Side-chain replacements in a nanobody against a TetR family regulator

The starting design was a nanobody modelled against a bacterial TetR family transcriptional regulator, with all three CDR loops resting on a mostly helical surface. Every structure and binding outcome described here was computed, and none was measured.

Target sequence: MVRPQEFNTAEVLDKALGLFLRKGFEATSMSDLLAATGLSRSSLYAAFGGKRDLFLAAFDAYRAERTAALNRSLDSRPARAAIEAFFRSIIDTAHGREPSCGCMSTNQAVELAPHDAGIRERIAADFQAIEDAFCRTIARGQAEGSIAPARDARAIARLLVVAFPGFQVMVRAGADPVRLDAALKELLTLLGEVPFRPAV

Starting nanobody: QVQLVESGGGLVQPGGSLRLSCAASGFSIIMYSMNWYRQVPGQGLEWVTSIFGDIAIEYADSVKGRFTVSRDNPKSTVSLQMNSLKPEDTGVYYCMAERRTTPPEKHWGQGTQVTVSS

Folding the sequences together gives this model.
């Protein structure tokens, strides 16, 4: 008689991801993972294969949730406001008193991607997905008249993809939010000027 | 045990501020959309704000510009800074964690009372 597996895969991935986001990949030990997940060593290896395979499973699950959340956010607002809100959300974490754990994709672009082709491919796919989402949103704004049509939507999207990890890294590094606000203002000029409305 | 516990509610005057906290235990909030809802007496639940990571933050129109949601993944907490409070903001504030799985997961806190009156 064979008993079914008695753990929740999603719960295990959540706990592992928390460790990896907090400590990074290299600093997280197998002992840390066993303690956090409550699995025996044999169960963890049988279910996932090892530390790297567990990390990839956790990372892929996180990427799926993040992509869905991003698309909802960008689609729920007027295009110009959606792009500004995206960057404003990153900067607003700089006003908090607690350090940001950052974005797993940005963090792993620094830690593992230089040394791991599988991670590099996932990061490239992530940044491509975000570029596509920005491009779609900018094109929508151009069609609805809230974003100037003079610049190519794909070209702007590529610049935004380069910019947002810079904001995330700067926030993690403790950059002054006033400096980041100023940089965002300049970045948003890529979307064109809105008609001037004089104070009355 | 998966649990969400809200705190920081209380009585404040109009124009005042409060900071709510939602502490998660028994799970990591990293993969969840964290939400604040409120229940005004005699009415249904009203969505207030949602946050996923540092890039997907939304607010109800009624609170935009006055409320700020944030999260602290290492501490497994979500906070709601409420400024320029109005009597209309009175209610029980609930934290809710949600993720897309099969079946979908939703976890609700017990709520914390916010009362705005002179």
């Amino acid at each position: 008689m064979v008993r079914p597996q008695e753990f929740n895969t999603a719960e295990v991935l959540d706990k592992a991801l928390g460790l990896f986001l907090r400590k990074g990949f290299e600093a997280t030990s197998m002992s840390d993972l066993l303690a956090a997940t409550g699995l025996s060593r044999s169960s963890l290896y049988a279910a996932f294969g090892g530390k790297r395979d567990l990390f990839l499973a956790a990372f892929d699950a996180y990427r799926a949730e993040r992509t869905a959340a991003l698309n909802r956010s960008l689609d729920s607002r007027p295009a110009r406001a959606a792009i500004e809100a995206f960057f404003r959300s990153i900067i607003d974490t700089a006003h908090g008193r607690e350090p940001s754990c950052g974005c797993m994709s940005t963090n792993q672009a620094v830690e593992l991607a230089p040394h791991d082709a599988g991670i590099r491919e996932r990061i490239a796919a992530d940044f491509q997905a975000i570029e596509d989402a920005f491009c779609r949103t900018i094109a929508r704004g151009q069609a609805e008249g809230s974003i100037a049509p003079a610049r190519d939507a794909r070209a702007i999207a590529r610049l935004l993809v380069v910019a947002f990890p810079g904001f995330q890294v700067m926030v993690r590094a403790g950059a002054d939010p006033v400096r980041l606000d100023a940089a965002l203002k300049e970045l948003l000029t890529l979307l064109g000027e809105v008609p001037f409305r004089p104070a009355v | 045990q998966v649990q969400l516990v809200e705190s920081g509610g209380g009585l404040v005057q109009p124009g005042g501020s409060l900071r709510l906290s939602c502490a998660a235990s028994g799970f990591s909030i990293i993969m969840y959309s964290m939400n604040w809802y409120r229940q005004v007496p005699g009415q249904g639940l009203e969505w207030v704000t949602s946050i996923f990571g540092d890039i997907a933050i939304e607010y109800a129109d009624s609170v935009k510009g006055r409320f700020t949601v944030s999260r602290d993944n290492p501490k497994s907490t979500v906070s709601l800074q409420m400024n320029s409070l109005k009597p209309e903001d009175t209610g029980v504030y609930y934290c809710m964690a949600e993720r897309r799985t099969t079946p979908p997961e939703k976890h609700w806190g017990q709520g914390t009372q916010v009362t705005v009156s002179s």

Residues are numbered sequentially along each chain, without an antibody numbering scheme. In CDR1, Ile30 and Met31 lay against a patch formed largely by target Leu17 and Tyr62. In CDR2, Phe52 rested on the target helix running from Tyr62 to Ala69, while Ile55 reached target Leu70 and Phe86. In CDR3, Arg99 formed a salt bridge with target Asp14, and the backbone of Arg100 hydrogen-bonded to target Glu65. Each mutant was made from the current lead, initially this design, and ranked against it on predicted binding.

R100K ranked worse and was discarded. Arg100 had packed against target Arg72 despite their like charges, and with lysine the nanobody could not be placed reliably. Lysine keeps the positive charge and lacks arginine's flat, stackable end, but without a dependable model the cause stayed uncertain.

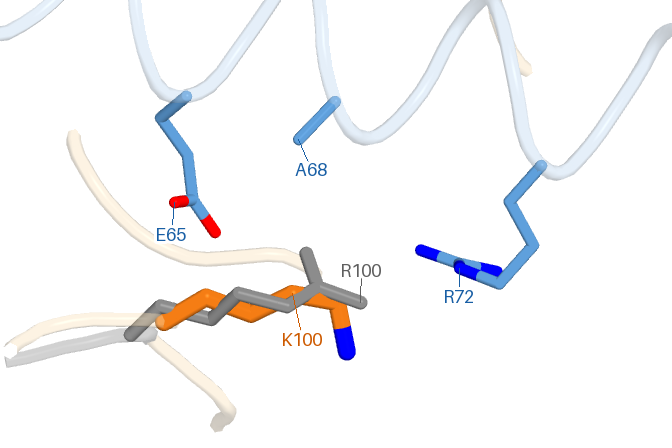
R100K beside target Glu65, Ala68 and Arg72, with the old side chain gray, the new one orange and target residues blue. Each close-up shows one of several predicted models, with close polar atoms joined by dashes; the description keeps to bonds found in a majority of the models.

P103Q ranked better and became the current lead. Pro103, in CDR3, had made no lasting contact, whereas glutamine hydrogen-bonded to the backbone of target Ala10. That bond may have helped, but so may freeing the loop from proline's rigid ring.

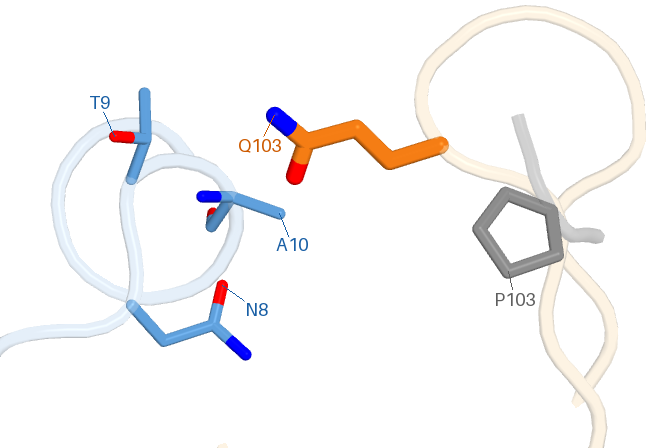
P103Q near target Asn8, Thr9 and Ala10, with the old binder laid onto the new pose.

T101V improved the ranking and was carried forward. Thr101, in CDR3, had hydrogen-bonded to target Glu65 through both backbone and side chain. Valine, similar in shape but without the hydroxyl, kept the backbone bond and added packing on target Ala64. Nonpolar contact seemed worth more here than the second hydrogen bond.

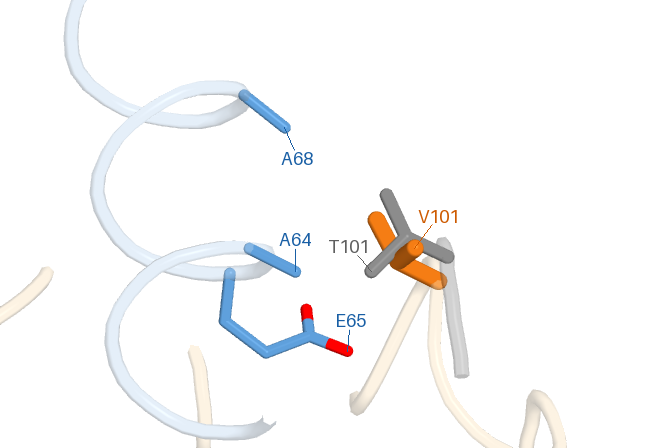
T101V with target Ala64, Glu65 and Ala68.

F52L+G53L+T102I ranked about the same, so the current lead stayed. Leu52 left the phenylalanine's site for target Ser73, while Leu53 took over contact with target Glu65 and Arg66. In CDR3, Ile102 reproduced threonine's contacts with target Ala61 and Glu65. Binder Asp54 lost its hold on target Ile90, and gains and losses may have cancelled.

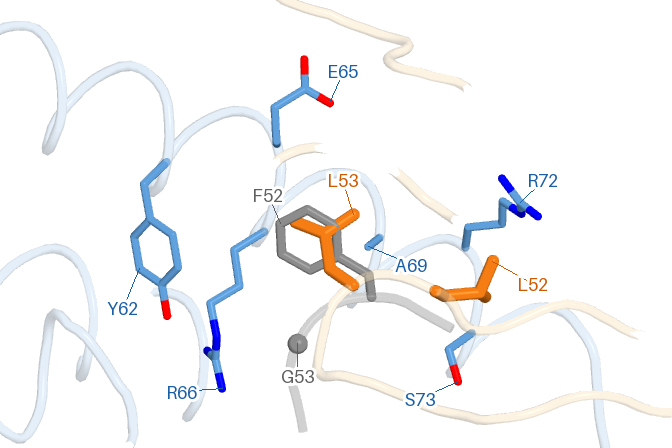
F52L+G53L with target Tyr62, Glu65, Arg66, Ala69, Arg72 and Ser73.

With I30L+G53L+I55F, the design ranked worse and was dropped. Leu53 again met target Glu65 and Arg66, but Leu30 kept only target Leu17 of isoleucine's contacts, and Phe55 lost target Leu70 and Ile90. Thinner hydrophobic packing was a plausible cause, though no single replacement could be blamed.

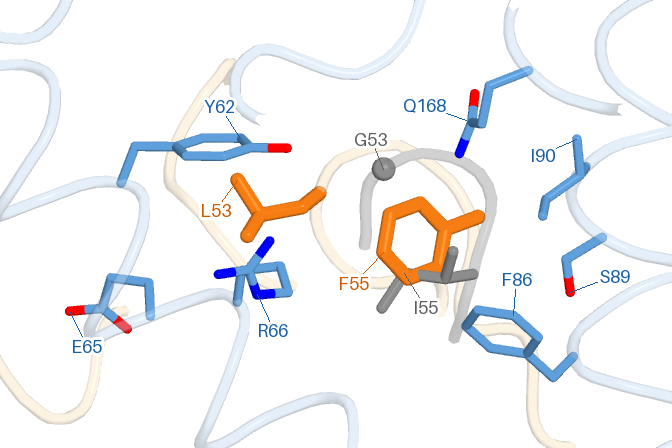
I55F+G53L with target Tyr62, Glu65, Arg66, Phe86, Ser89, Ile90 and Gln168.

R100L left the ranking essentially unchanged and was not adopted. Leucine kept the backbone bond to target Glu65, removed the like-charge pairing with target Arg72 and added packing on target Ala68 and Ala69. Binder Glu98 gained a salt bridge to that arginine, but binder Ser33 and Gln103 lost hydrogen bonds. Position 100 apparently did not need a positive charge.

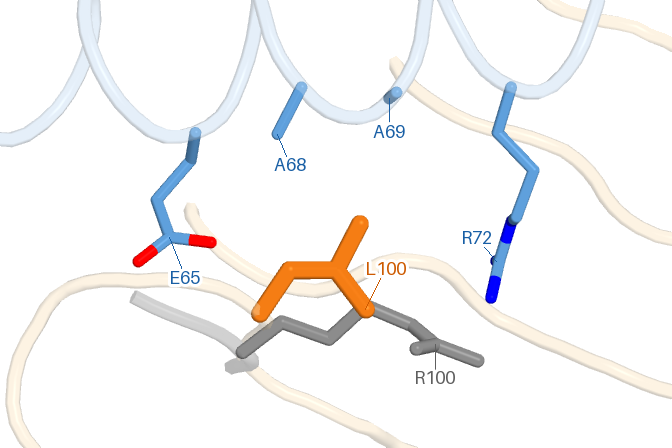
R100L with target Glu65, Ala68, Ala69 and Arg72.

I30F+F52Y+I57V ranked far worse and was rejected. Phe30 lost target Gly18 and Tyr62, and Tyr52 retained only target Ala69. The shorter Val57, in CDR2, only grazed target Arg77 and Ser89, without isoleucine's backbone bond to the arginine. Contact shrank at all three sites, suggesting a poorer fit across both loops.

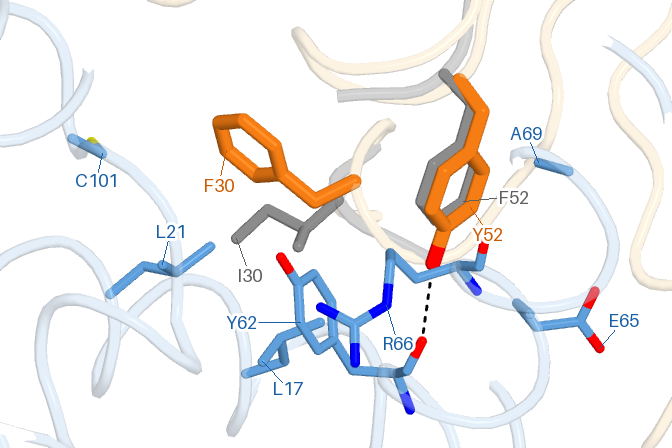
I30F+F52Y with target Leu17, Leu21, Tyr62, Glu65, Arg66, Ala69 and Cys101.

V101N came out worse in the ranking, and valine stayed. Asparagine preserved valine's contacts and even added a hydrogen bond to the backbone of target Ala64. As with threonine, the extra bond may not have repaid the cost of drawing a polar group out of water.

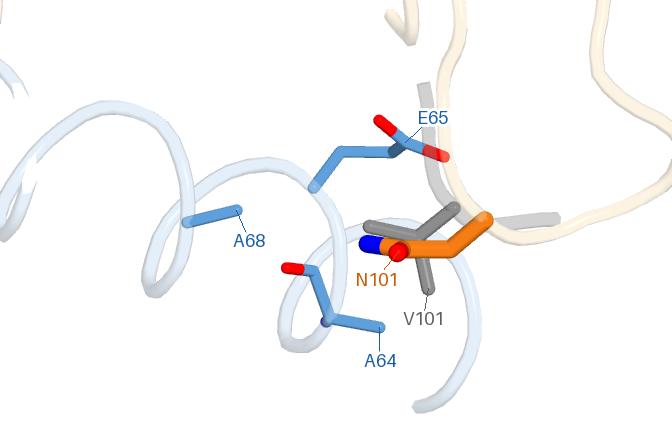
V101N with target Ala64, Glu65 and Ala68.

I55F+A56L+R100L+T102I ranked better, and all four replacements entered the current lead. Ala56 had touched only target Ala69, whereas leucine also reached target Leu70 and Phe86. Phe55 gave up target Leu70 but gained target Cys103 and a backbone bond to target Ser89. Leu100 again covered target Ala68 and Ala69, and Ile102 kept threonine's contacts. Fuller nonpolar packing was a likely contributor, although the credit could not be divided.

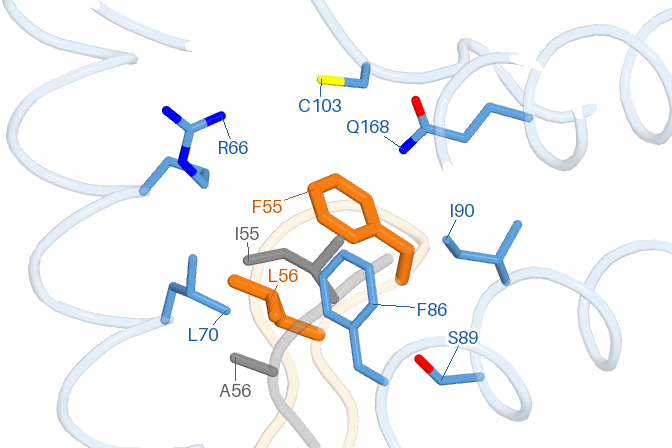
I55F+A56L with target Arg66, Leu70, Phe86, Ser89, Ile90, Cys103 and Gln168.

Q103G made no real difference to the ranking, and glutamine was retained. Gln103 had by then been packing on target Ala10, while glycine made no lasting contact. The contact seemed dispensable, hinting that the earlier gain came from removing proline.

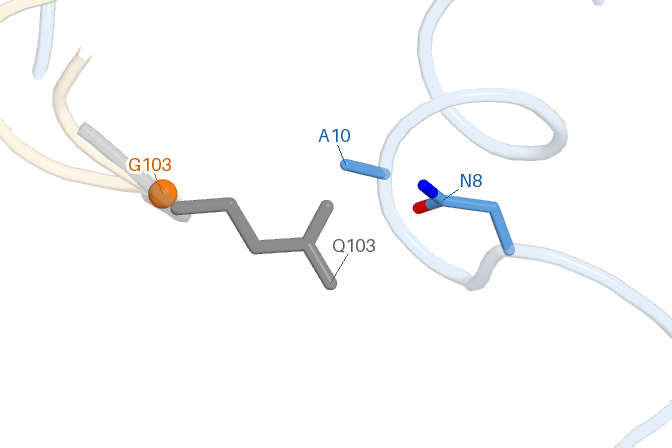
Q103G near target Asn8 and Ala10.

I30L on its own ranked level with the current lead, which was kept. Isoleucine had touched target Asp14 and Leu17, and leucine touched only the latter. In this background, either aliphatic shape appeared adequate.

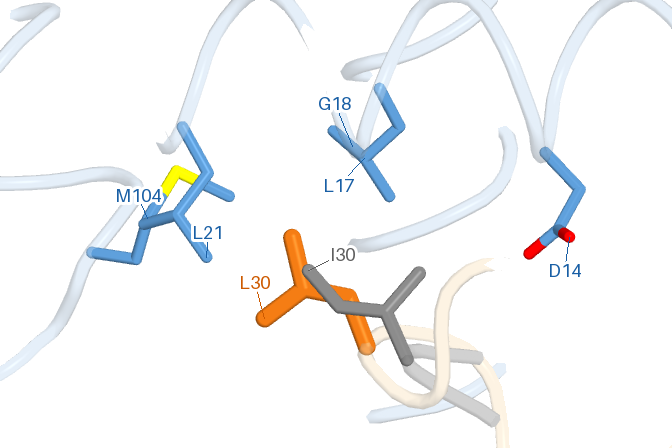
I30L with target Asp14, Leu17, Gly18, Leu21 and Met104.

M31F+F55I+V101T ranked worse and was set aside. Phe31 added target Leu13 to methionine's contacts, but Ile55 lost target Arg66 and Phe86, and Thr101 traded packing on target Ala64 for a hydrogen bond. Binder Arg99 also lost its salt bridges to target Asp14 and Glu65. Undoing the favorable valine probably contributed, though the other replacements may have too.

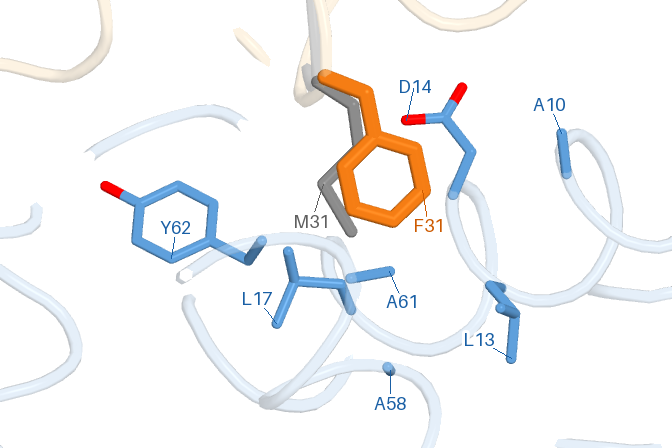
M31F with target Ala10, Leu13, Asp14, Leu17, Ala58, Ala61 and Tyr62.

A far worse ranking followed M31F+F52V+L56A+I102L, which was discarded. The nanobody shifted, and although Phe31 again reached target Leu13, Val52 slid to target Arg72 and Ala56 no longer met target Ala69, Leu70 or Phe86. Leu102 exchanged target Ala61 for Ala10. Shrinking two CDR2 side chains together may have left that loop poorly supported.

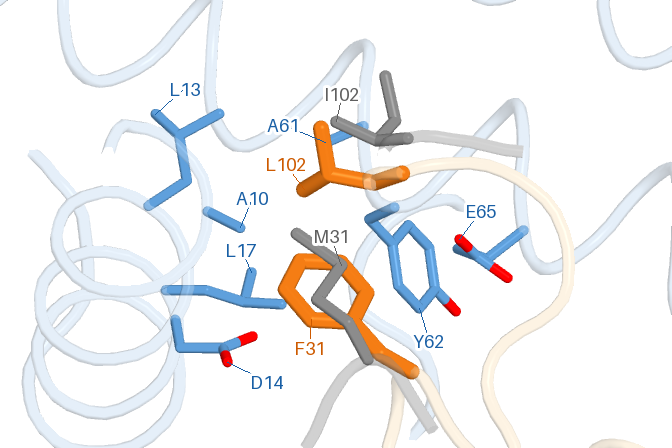
M31F+I102L with target Ala10, Leu13, Asp14, Leu17, Ala61, Tyr62 and Glu65.

L56F ranked worse, so leucine remained. The ring kept all of leucine's contacts and added target Arg66, but binder Arg99 lost its salt bridge to target Glu65, and binder Leu100 came off target Ala69. The larger side chain may have nudged CDR3 out of its best position.

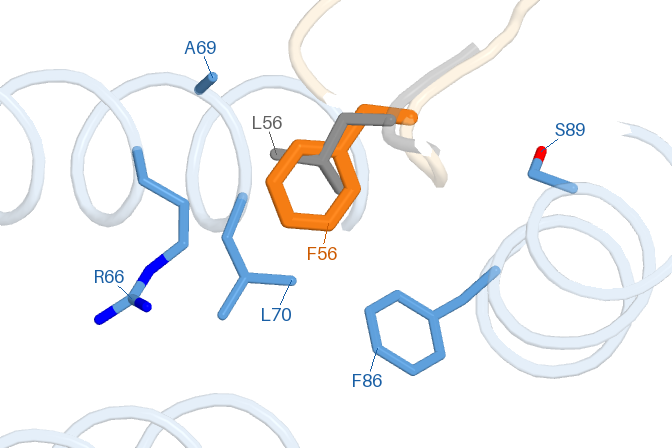
L56F with target Arg66, Ala69, Leu70, Phe86 and Ser89.

F52L+G53L+Y59H ranked better and took over as the current lead. The nanobody settled differently, with Leu52 on target Ala69 and Leu53 covering target Tyr62, Glu65 and Arg66, where glycine had offered nothing. At the end of CDR2, Tyr59 had only brushed target Arg77, whereas histidine packed on and hydrogen-bonded to target Glu98. Binder Asp54 gave up hydrogen bonds to a target loop and gained one to target Tyr62. The leucine pair had appeared earlier in a neutral mutant, so the gain may have depended on histidine or on the intervening replacements.

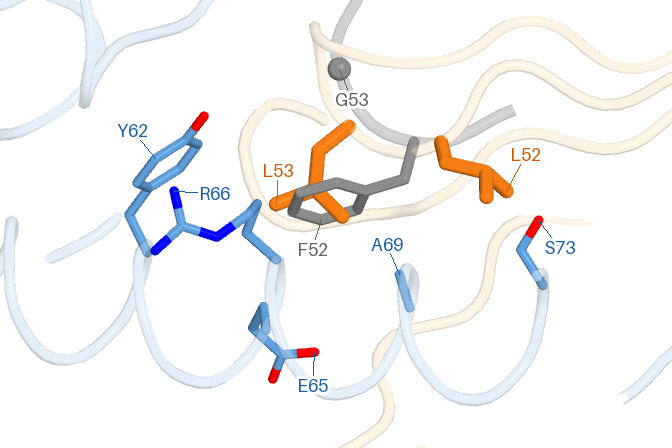
F52L+G53L with target Tyr62, Glu65, Arg66, Ala69 and Ser73.

I30T+L53R+L56F ranked far worse and was not kept. No reliable placement emerged, so the new contacts could not be read. The mutant put a polar group by target Leu17, a positive charge near target Arg66 and an already disfavored ring at position 56, any of which might have hurt.

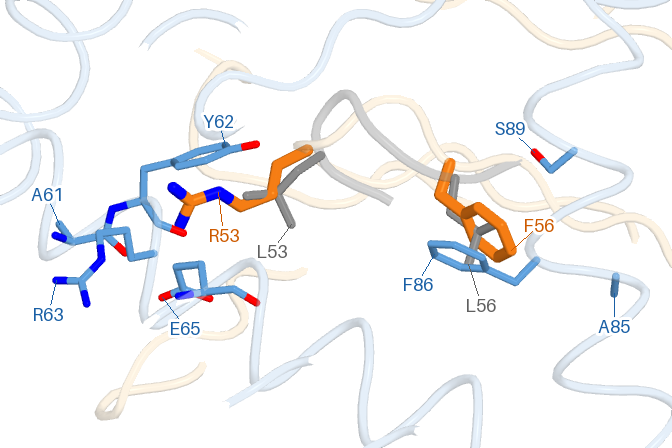
L53R+L56F laid onto the earlier design's pose, with target Ala61, Tyr62, Arg63, Glu65, Ala85, Phe86 and Ser89.

The best design overall carried F52L+G53L+I55F+A56L+Y59H+R100L+T101V+T102I+P103Q. It ranked far better than the start in predicted binding, and its interface was modelled with confidence.

Final nanobody: QVQLVESGGGLVQPGGSLRLSCAASGFSIIMYSMNWYRQVPGQGLEWVTSILLDFLIEHADSVKGRFTVSRDNPKSTVSLQMNSLKPEDTGVYYCMAERLVIQPEKHWGQGTQVTVSS

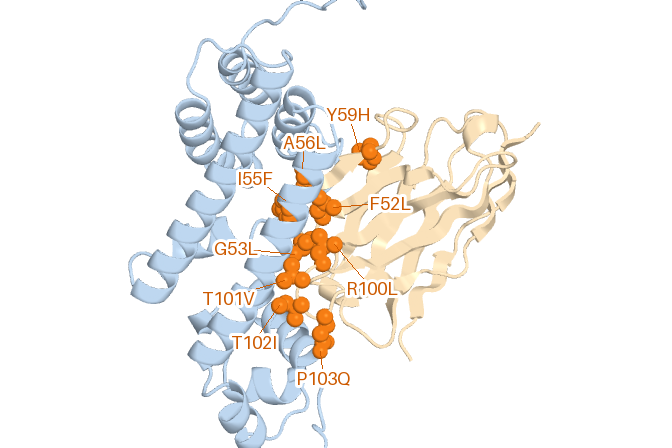
The final complex, with the target pale blue, the binder pale orange and side chains that differ from the start as orange spheres.

The predictions favored a binder that covered the target helix from Ala61 to Arg72 with nonpolar side chains. In CDR2, that meant leucines at 52 and 53, phenylalanine at 55 and leucine at 56 reaching target Phe86, although these succeeded only in combinations. In CDR3, Leu100, Val101 and Ile102 packed along the helix while their backbones hydrogen-bonded to target Glu65, with valine the best-supported choice. In CDR1, an aliphatic residue at 30 and methionine at 31 covered target Leu17. Polar partners completed the modelled interface: binder Arg99 with target Asp14 and Glu65, binder Glu98 with target Arg72, binder Asp54 with target Tyr62, and binder His59 with target Glu98.

The predictions disfavored lysine at binder position 100, polar side chains at 101, proline at 103 and phenylalanine in place of Leu56. Mutants with aromatic rings at 30 or 31, or with arginine at 53, also ranked worse, though always alongside other replacements. An added contact or hydrogen bond did not by itself mean a better predicted binder.